Design review of a minibinder against a killer toxin Kp4 domain-containing protein

This site asks a binder to deal with several kinds of chemistry in a small space: hydrophobic side chains on helices, polar groups that lose their water when covered, and loops bearing negative charge. The target is a killer toxin Kp4 domain-containing protein from Leotiomycetes, and the binder is a helical miniprotein of 92 residues. All structures and binding outcomes here are computed predictions, with nothing measured in the lab.

Target sequence: MQFPLFAAAVAIFATGAVARNCKEDIYYCGYNLLSVGNYANQIQDAMAAVGRGGQDSSDVVFLCLGGSNGDIKFDEQCSGDCVDAGTDKSDHC

Starting binder sequence: DLEELYKELEKYLKFLLEQAESIIEVVFAEQEFFNYMNEKLDEELERLLREAGSPEEAAAAEARVDALKKRLQKRARELRKRRVRRLRRAAA

At the start, the binder's second helix lays V27 and F28 against the target surface around L34 and A40, while binder Q31 hydrogen bonds to the backbone of target L34, G37, Y39 and A40. The third helix faces the acidic loops, where binder R77 forms salt bridges with target D59 and D81, and binder K81 also pairs with D81. Each mutant is made from the best design so far, and substitutions always refer to the binder.

Given R80N, the mutant is expected to surpass the starting design in binding the target. On the third helix, arginine rests against target S58 and hydrogen bonds to it. Asparagine keeps the hydrogen bond without the packing. A shorter side chain may make that bond at less cost in flexibility, though the contacts show no clear reason for the gain. R80N is carried forward.

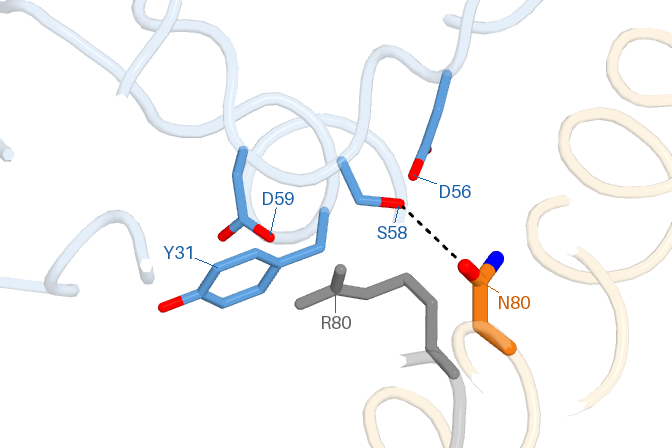
R80N is shown near target Y31, D56, S58 and D59, with the old side chain gray, the new one orange and the target's residues blue. Dashes in these pictures mark polar contacts in a single prediction; the description keeps to bonds found in a majority of the models.

Introducing E32W and V84R is predicted to lower binding sharply. Binder E32, on the second helix, has no lasting partner, whereas tryptophan reaches target A9. On the third helix, arginine keeps valine's contact with target D56, adds a salt bridge to it and hydrogen bonds to target S58. However, the binder shifts, and its I23 leaves target G54. The added bulk may disturb the overall fit, with either substitution a possible cause. Neither is kept.

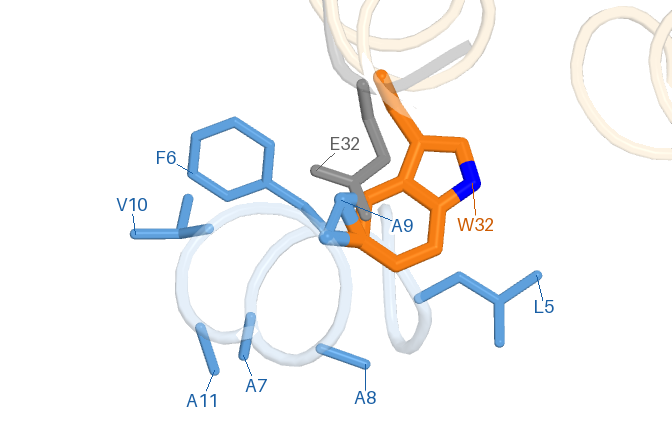
E32W is shown with the target stretch from L5 to A11.

Predicted binding strength for the V27L and F34Q mutant is higher than for the best design so far. Leucine retains valine's contacts with target L34 and A40 and extends to I43. Farther along the second helix, glutamine lies against target L34 and S35, as phenylalanine does. Better filling of the hydrophobic patch is a plausible explanation, although neither substitution is tested alone. Both are carried forward.

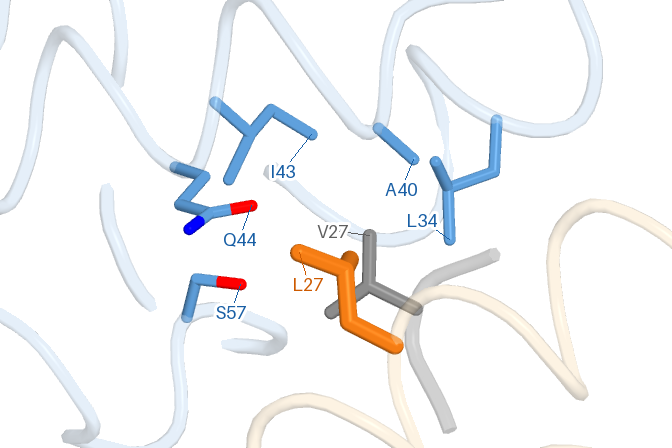
V27L is shown among target L34, A40, I43, Q44 and S57.

Swapping in E30K is expected to leave a much weaker binder. Glutamate on the second helix touches target L34, and with lysine there the binder cannot be placed reliably on the target. That modest contact does not explain so large an effect. Reversing the charge may upset the balance with the binder's own basic residues. E30 stays.

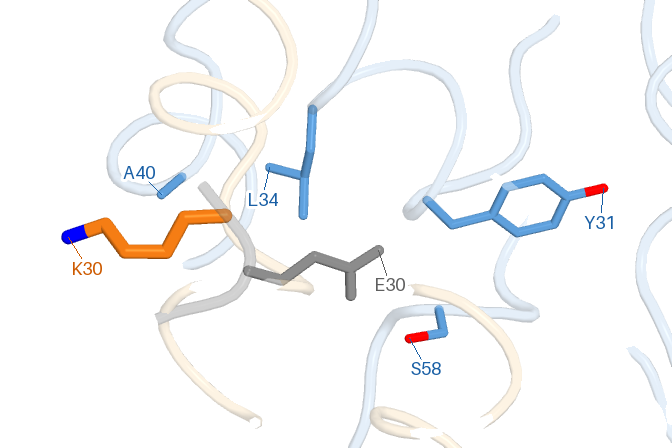
E30K is overlaid on the earlier design's pose, near target Y31, L34, A40 and S58.

With F28Y and Q73L, the mutant is expected to fall short of the best design so far. Phenylalanine sits against target A40 and N41, while tyrosine keeps A40 and hydrogen bonds to N41. On the third helix, leucine cannot reproduce the hydrogen bond from binder Q73 to target S35 and only grazes that residue. The new bond apparently fails to repay what is lost at one or both positions, and the pair is dropped.

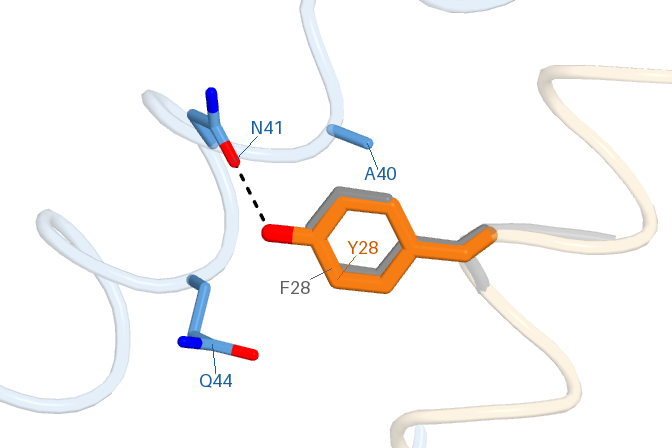
F28Y is shown beside target A40, N41 and Q44.

Introducing L27K and Q34E greatly lowers modelled binding. Leucine's packing against target L34, A40 and I43 gives way to glancing lysine contacts with L34, A40 and S57, and the binder moves. Glutamate at binder position 34 keeps glutamine's contacts with target L34 and S35. A charge on the hydrophobic patch is the likelier problem, but the added acid may contribute. Neither is kept.

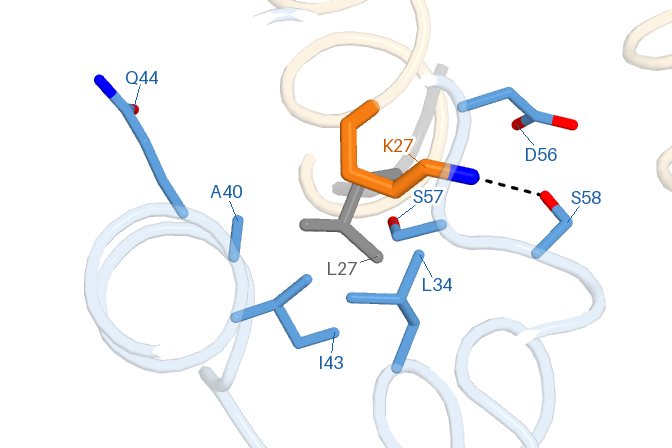
L27K is shown with target L34, A40, I43, Q44 and the loop from D56 to S58.

Computed binding for the L27S mutant is far weaker than for the best design so far. Serine only brushes target L34, A40, Q44 and S57, and leucine's contact with I43 disappears. This single substitution suggests that position 27 needs enough nonpolar bulk to cover the patch, since even an uncharged polar residue fares badly. L27 stays.

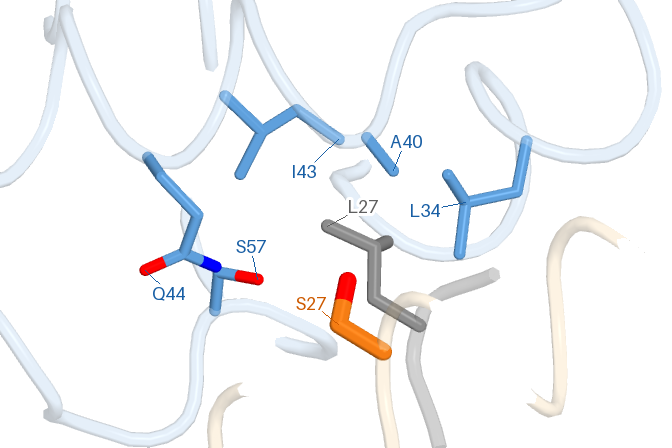
L27S is shown among target L34, A40, I43, Q44 and S57.

Swapping in F28L leaves a weaker predicted binder. The ring's packing against target A40 and N41 shrinks to a faint contact with A40, and the binder shifts. Its Q34 gains a hydrogen bond to the backbone of target Y31, and its N38 and K69 gain bonds to target S35. Meanwhile, binder I23 leaves target D56, I24 leaves G54, and Q73 loses its bond to S35. The broad ring seems to seat the helix in a way that leucine cannot, so F28 stays.

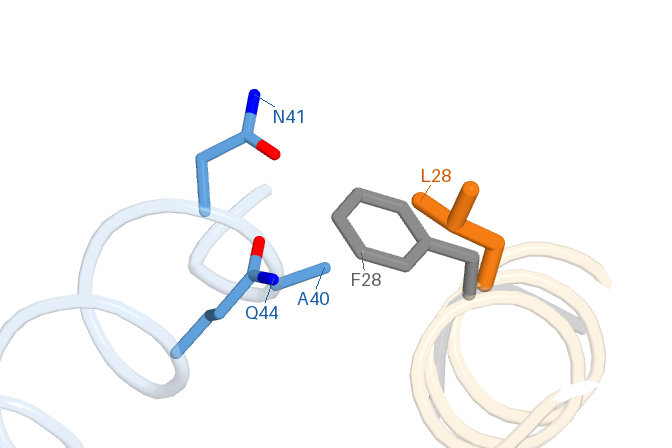
F28L is shown beside target A40, N41 and Q44.

Given I23V and R77L, the mutant is expected to bind less well than the best design so far. On the second helix, valine preserves isoleucine's contacts with target G54, Q55 and D56. Leucine at binder position 77 still meets target Y31 but gives up the salt bridges to D59 and D81. Lost charge pairing is the more evident explanation, even though binder K81 picks up target D59. Both substitutions are set aside.

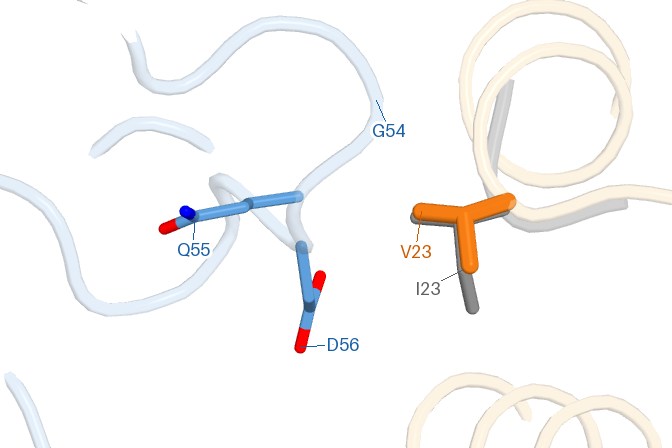
I23V is shown against target G54, Q55 and D56.

Introducing Q31S and R88Q is predicted to reduce binding severely. No dependable bound arrangement emerges. Before the change, binder Q31 bonds to the target backbone and nestles against target L34, N38 and A40, while binder R88 on the third helix only skims target D56. Serine is probably too short to replace glutamine's network, though its effect is not isolated. Neither is kept.

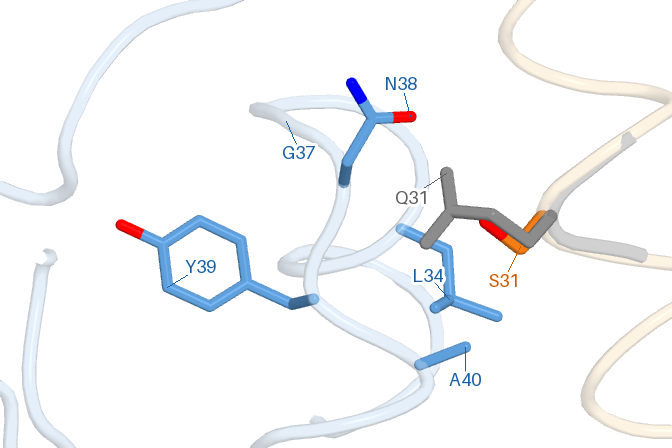
Q31S is overlaid on the earlier design's pose, with target L34, G37, N38, Y39 and A40.

Modelled binding strength for the E30F and R77N mutant is far lower than for the best design so far. Phenylalanine touches target L34, as glutamate does. Asparagine keeps arginine's contact with target Y31 but loses the salt bridges to D59 and D81. The binder shifts, and its K81 pairs with target D59. Both substitutions remove a charge and either could matter. The pair is dropped.

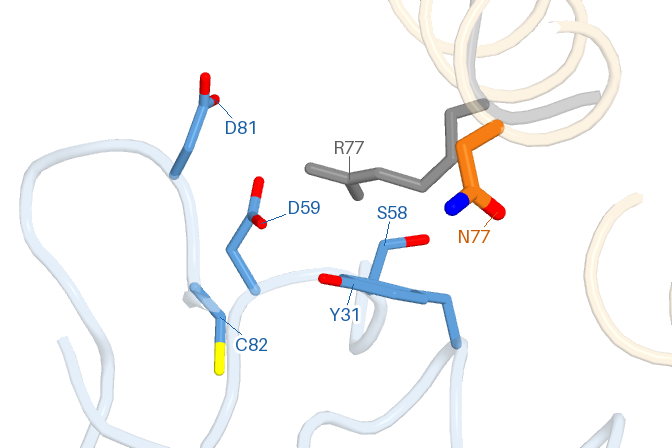
R77N is shown near target Y31, S58, D59, D81 and C82.

Swapping in N38K and E39Q is expected to give a far weaker binder. In the best design so far, binder N38 hydrogen bonds to the backbone of target S35, and its second-helix neighbor E39 touches target G16. The mutant's placement is too uncertain to read contacts from. A long lysine may fit poorly where a short amide meets the backbone, but E39Q cannot be excluded. Neither is carried forward.

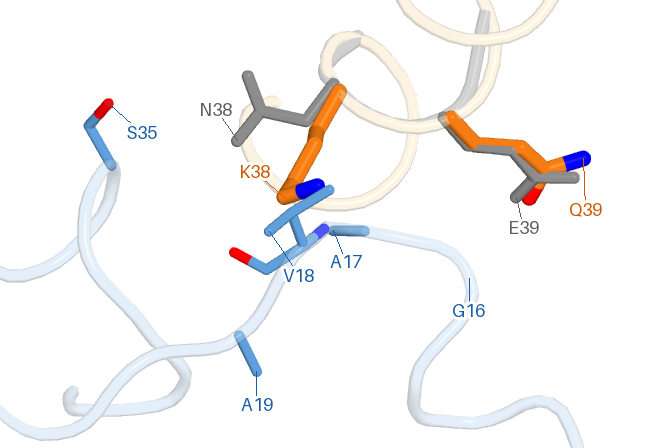
N38K and E39Q are overlaid on the earlier design's pose, with target G16 to A19 and S35.

Given Q31Y and D42V, predicted binding falls far short of the best design so far. Again the binder has no trustworthy position on the target. Its D42, on the second helix, makes no consistent target contact, so suspicion falls mainly on the loss of Q31. A tyrosine ring presumably cannot copy the way an amide both donates and accepts backbone hydrogen bonds. Both substitutions are discarded.

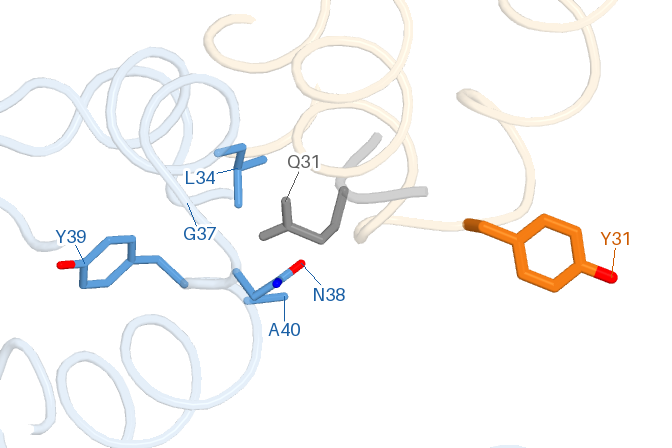
Q31Y is overlaid on the earlier design's pose, with target L34, G37, N38, Y39 and A40.

Introducing I24T and N80R raises predicted binding. On the second helix, threonine loosens isoleucine's contacts with target Q44 and G54. Binder N80 by now only grazes target D56 and S58, whereas the restored arginine forms a salt bridge with D56, hydrogen bonds to S57 and rests on S58. Binder F28 also gains contact with target Q44. Arginine engages the loop differently than in the starting design, which may explain why removing it earlier and restoring it here both accompany gains. The share due to I24T is unknown, and both are carried forward.

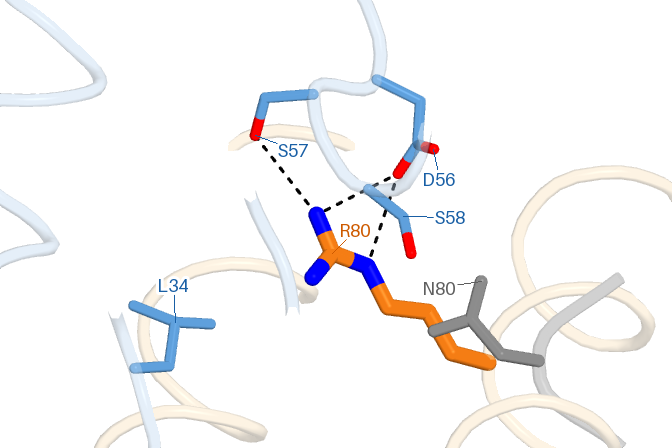
N80R is shown with target L34, D56, S57 and S58.

Computed binding strength for the R77N mutant is lower than for the best design so far. Contact with target Y31 survives, but the salt bridges to D59 and D81 go. Binder F28 also leaves target Q44, and binder R80 loses its bond to target S57. New hydrogen bonds from binder E30 to target S58, and from binder Q34 and K69 to target S35, do not make up the difference. This supports a need for positive charge at position 77, and R77 stays. The larger loss alongside E30F hints that E30F has its own cost, although the parent designs differ.

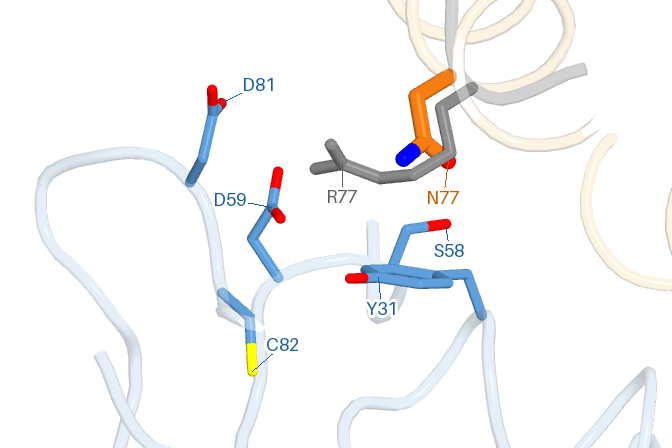
R77N is shown with target Y31, S58, D59, D81 and C82.

Swapping in E8M is expected to leave about as good a binder. Position 8 lies on the first helix, and neither glutamate nor methionine holds a contact with the target, which probably explains the indifference. The substitution is not adopted.

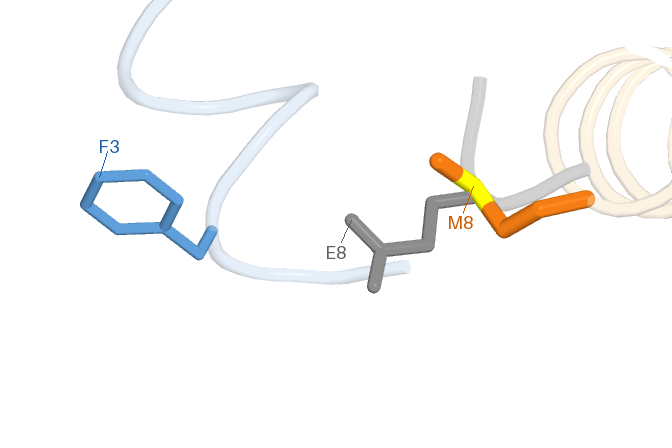
E8M is shown with target F3.

Given E8P and Q73V, the mutant is expected to bind more weakly than the best design so far. Valine loses glutamine's hydrogen bond to target S35 and only brushes Y31 and S35, although binder R77 gains packing against target D81. Proline, like the glutamate it replaces, has no stable target contact, but it could disrupt the first helix. Either effect might account for the loss, and neither substitution is kept.

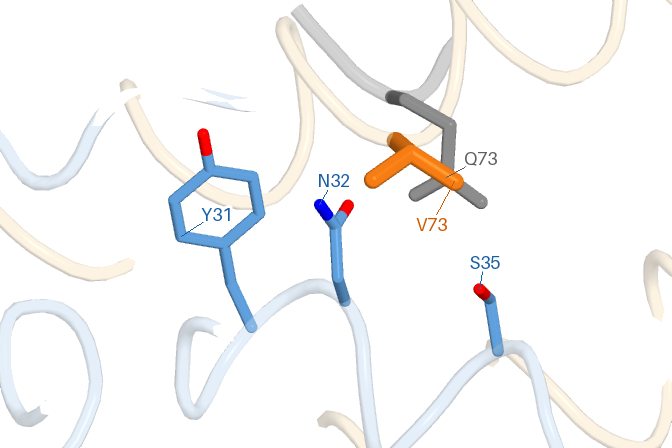
Q73V is shown near target Y31, N32 and S35.

Introducing Q73N and R77I is predicted to lower binding greatly. The shorter amide scarcely reaches target S35 and loses the hydrogen bond, while isoleucine keeps target Y31 without arginine's salt bridges. Binder Q34 gains a bond to target S35, binder R80 switches its bond from target S57 to S58, and binder K81 pairs with target D59. These adjustments seem unable to offset the combined losses on the third helix, and the pair is dropped.

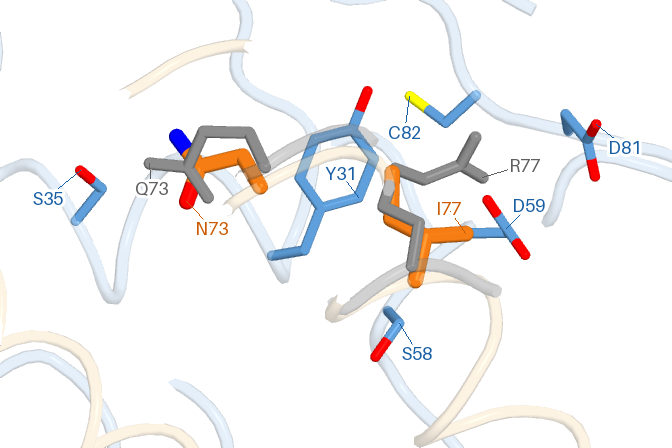
R77I and Q73N are shown with target Y31, S35, S58, D59, D81 and C82.

The best design overall is the one produced by I24T and N80R. It differs from the start by I24T, V27L and F34Q, with position 80 back at arginine. Its predicted binding is far better than that of the starting design, and its interface is modelled with confidence.

Final binder sequence: DLEELYKELEKYLKFLLEQAESITEVLFAEQEFQNYMNEKLDEELERLLREAGSPEEAAAAEARVDALKKRLQKRARELRKRRVRRLRRAAA

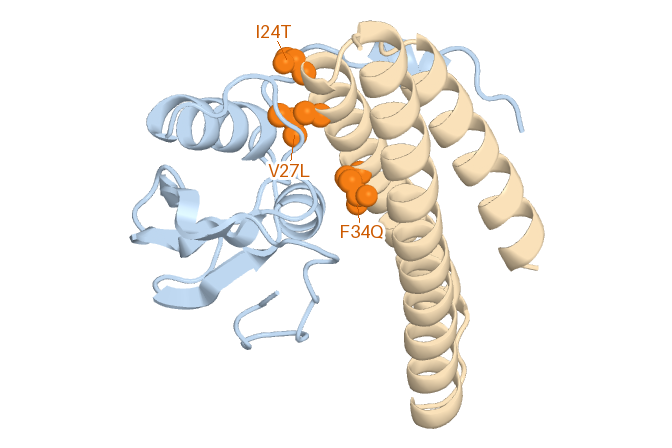
The final complex is shown with the target pale blue, the binder pale orange and the side chains that differ from the start as orange spheres.

On the binder's second helix, the predictions favor a hydrophobic center bordered by amides. That means leucine at 27 over target L34, A40 and I43, phenylalanine at 28 against target A40, N41 and Q44, and glutamine at 31 and asparagine at 38 bonding to the target backbone. Glutamate is preferred at 30, for reasons the contacts leave unclear. On the third helix, they favor glutamine at 73 reaching target S35 and arginine at 77 pairing with target D59 and D81. Binder R80 and K81 also meet the acidic loops, though the value of R80 appears to depend on its surroundings and K81 is never varied. The evidence is most direct at 27, 28, 30 and 77, while that for 31, 38 and 73 comes from paired substitutions. The predictions argue against small polar or charged residues at 27, leucine at 28, lysine at 30, neutral residues at 77, replacing the hydrogen-bonding amides, and bulky additions that gain contacts while moving the binder out of place.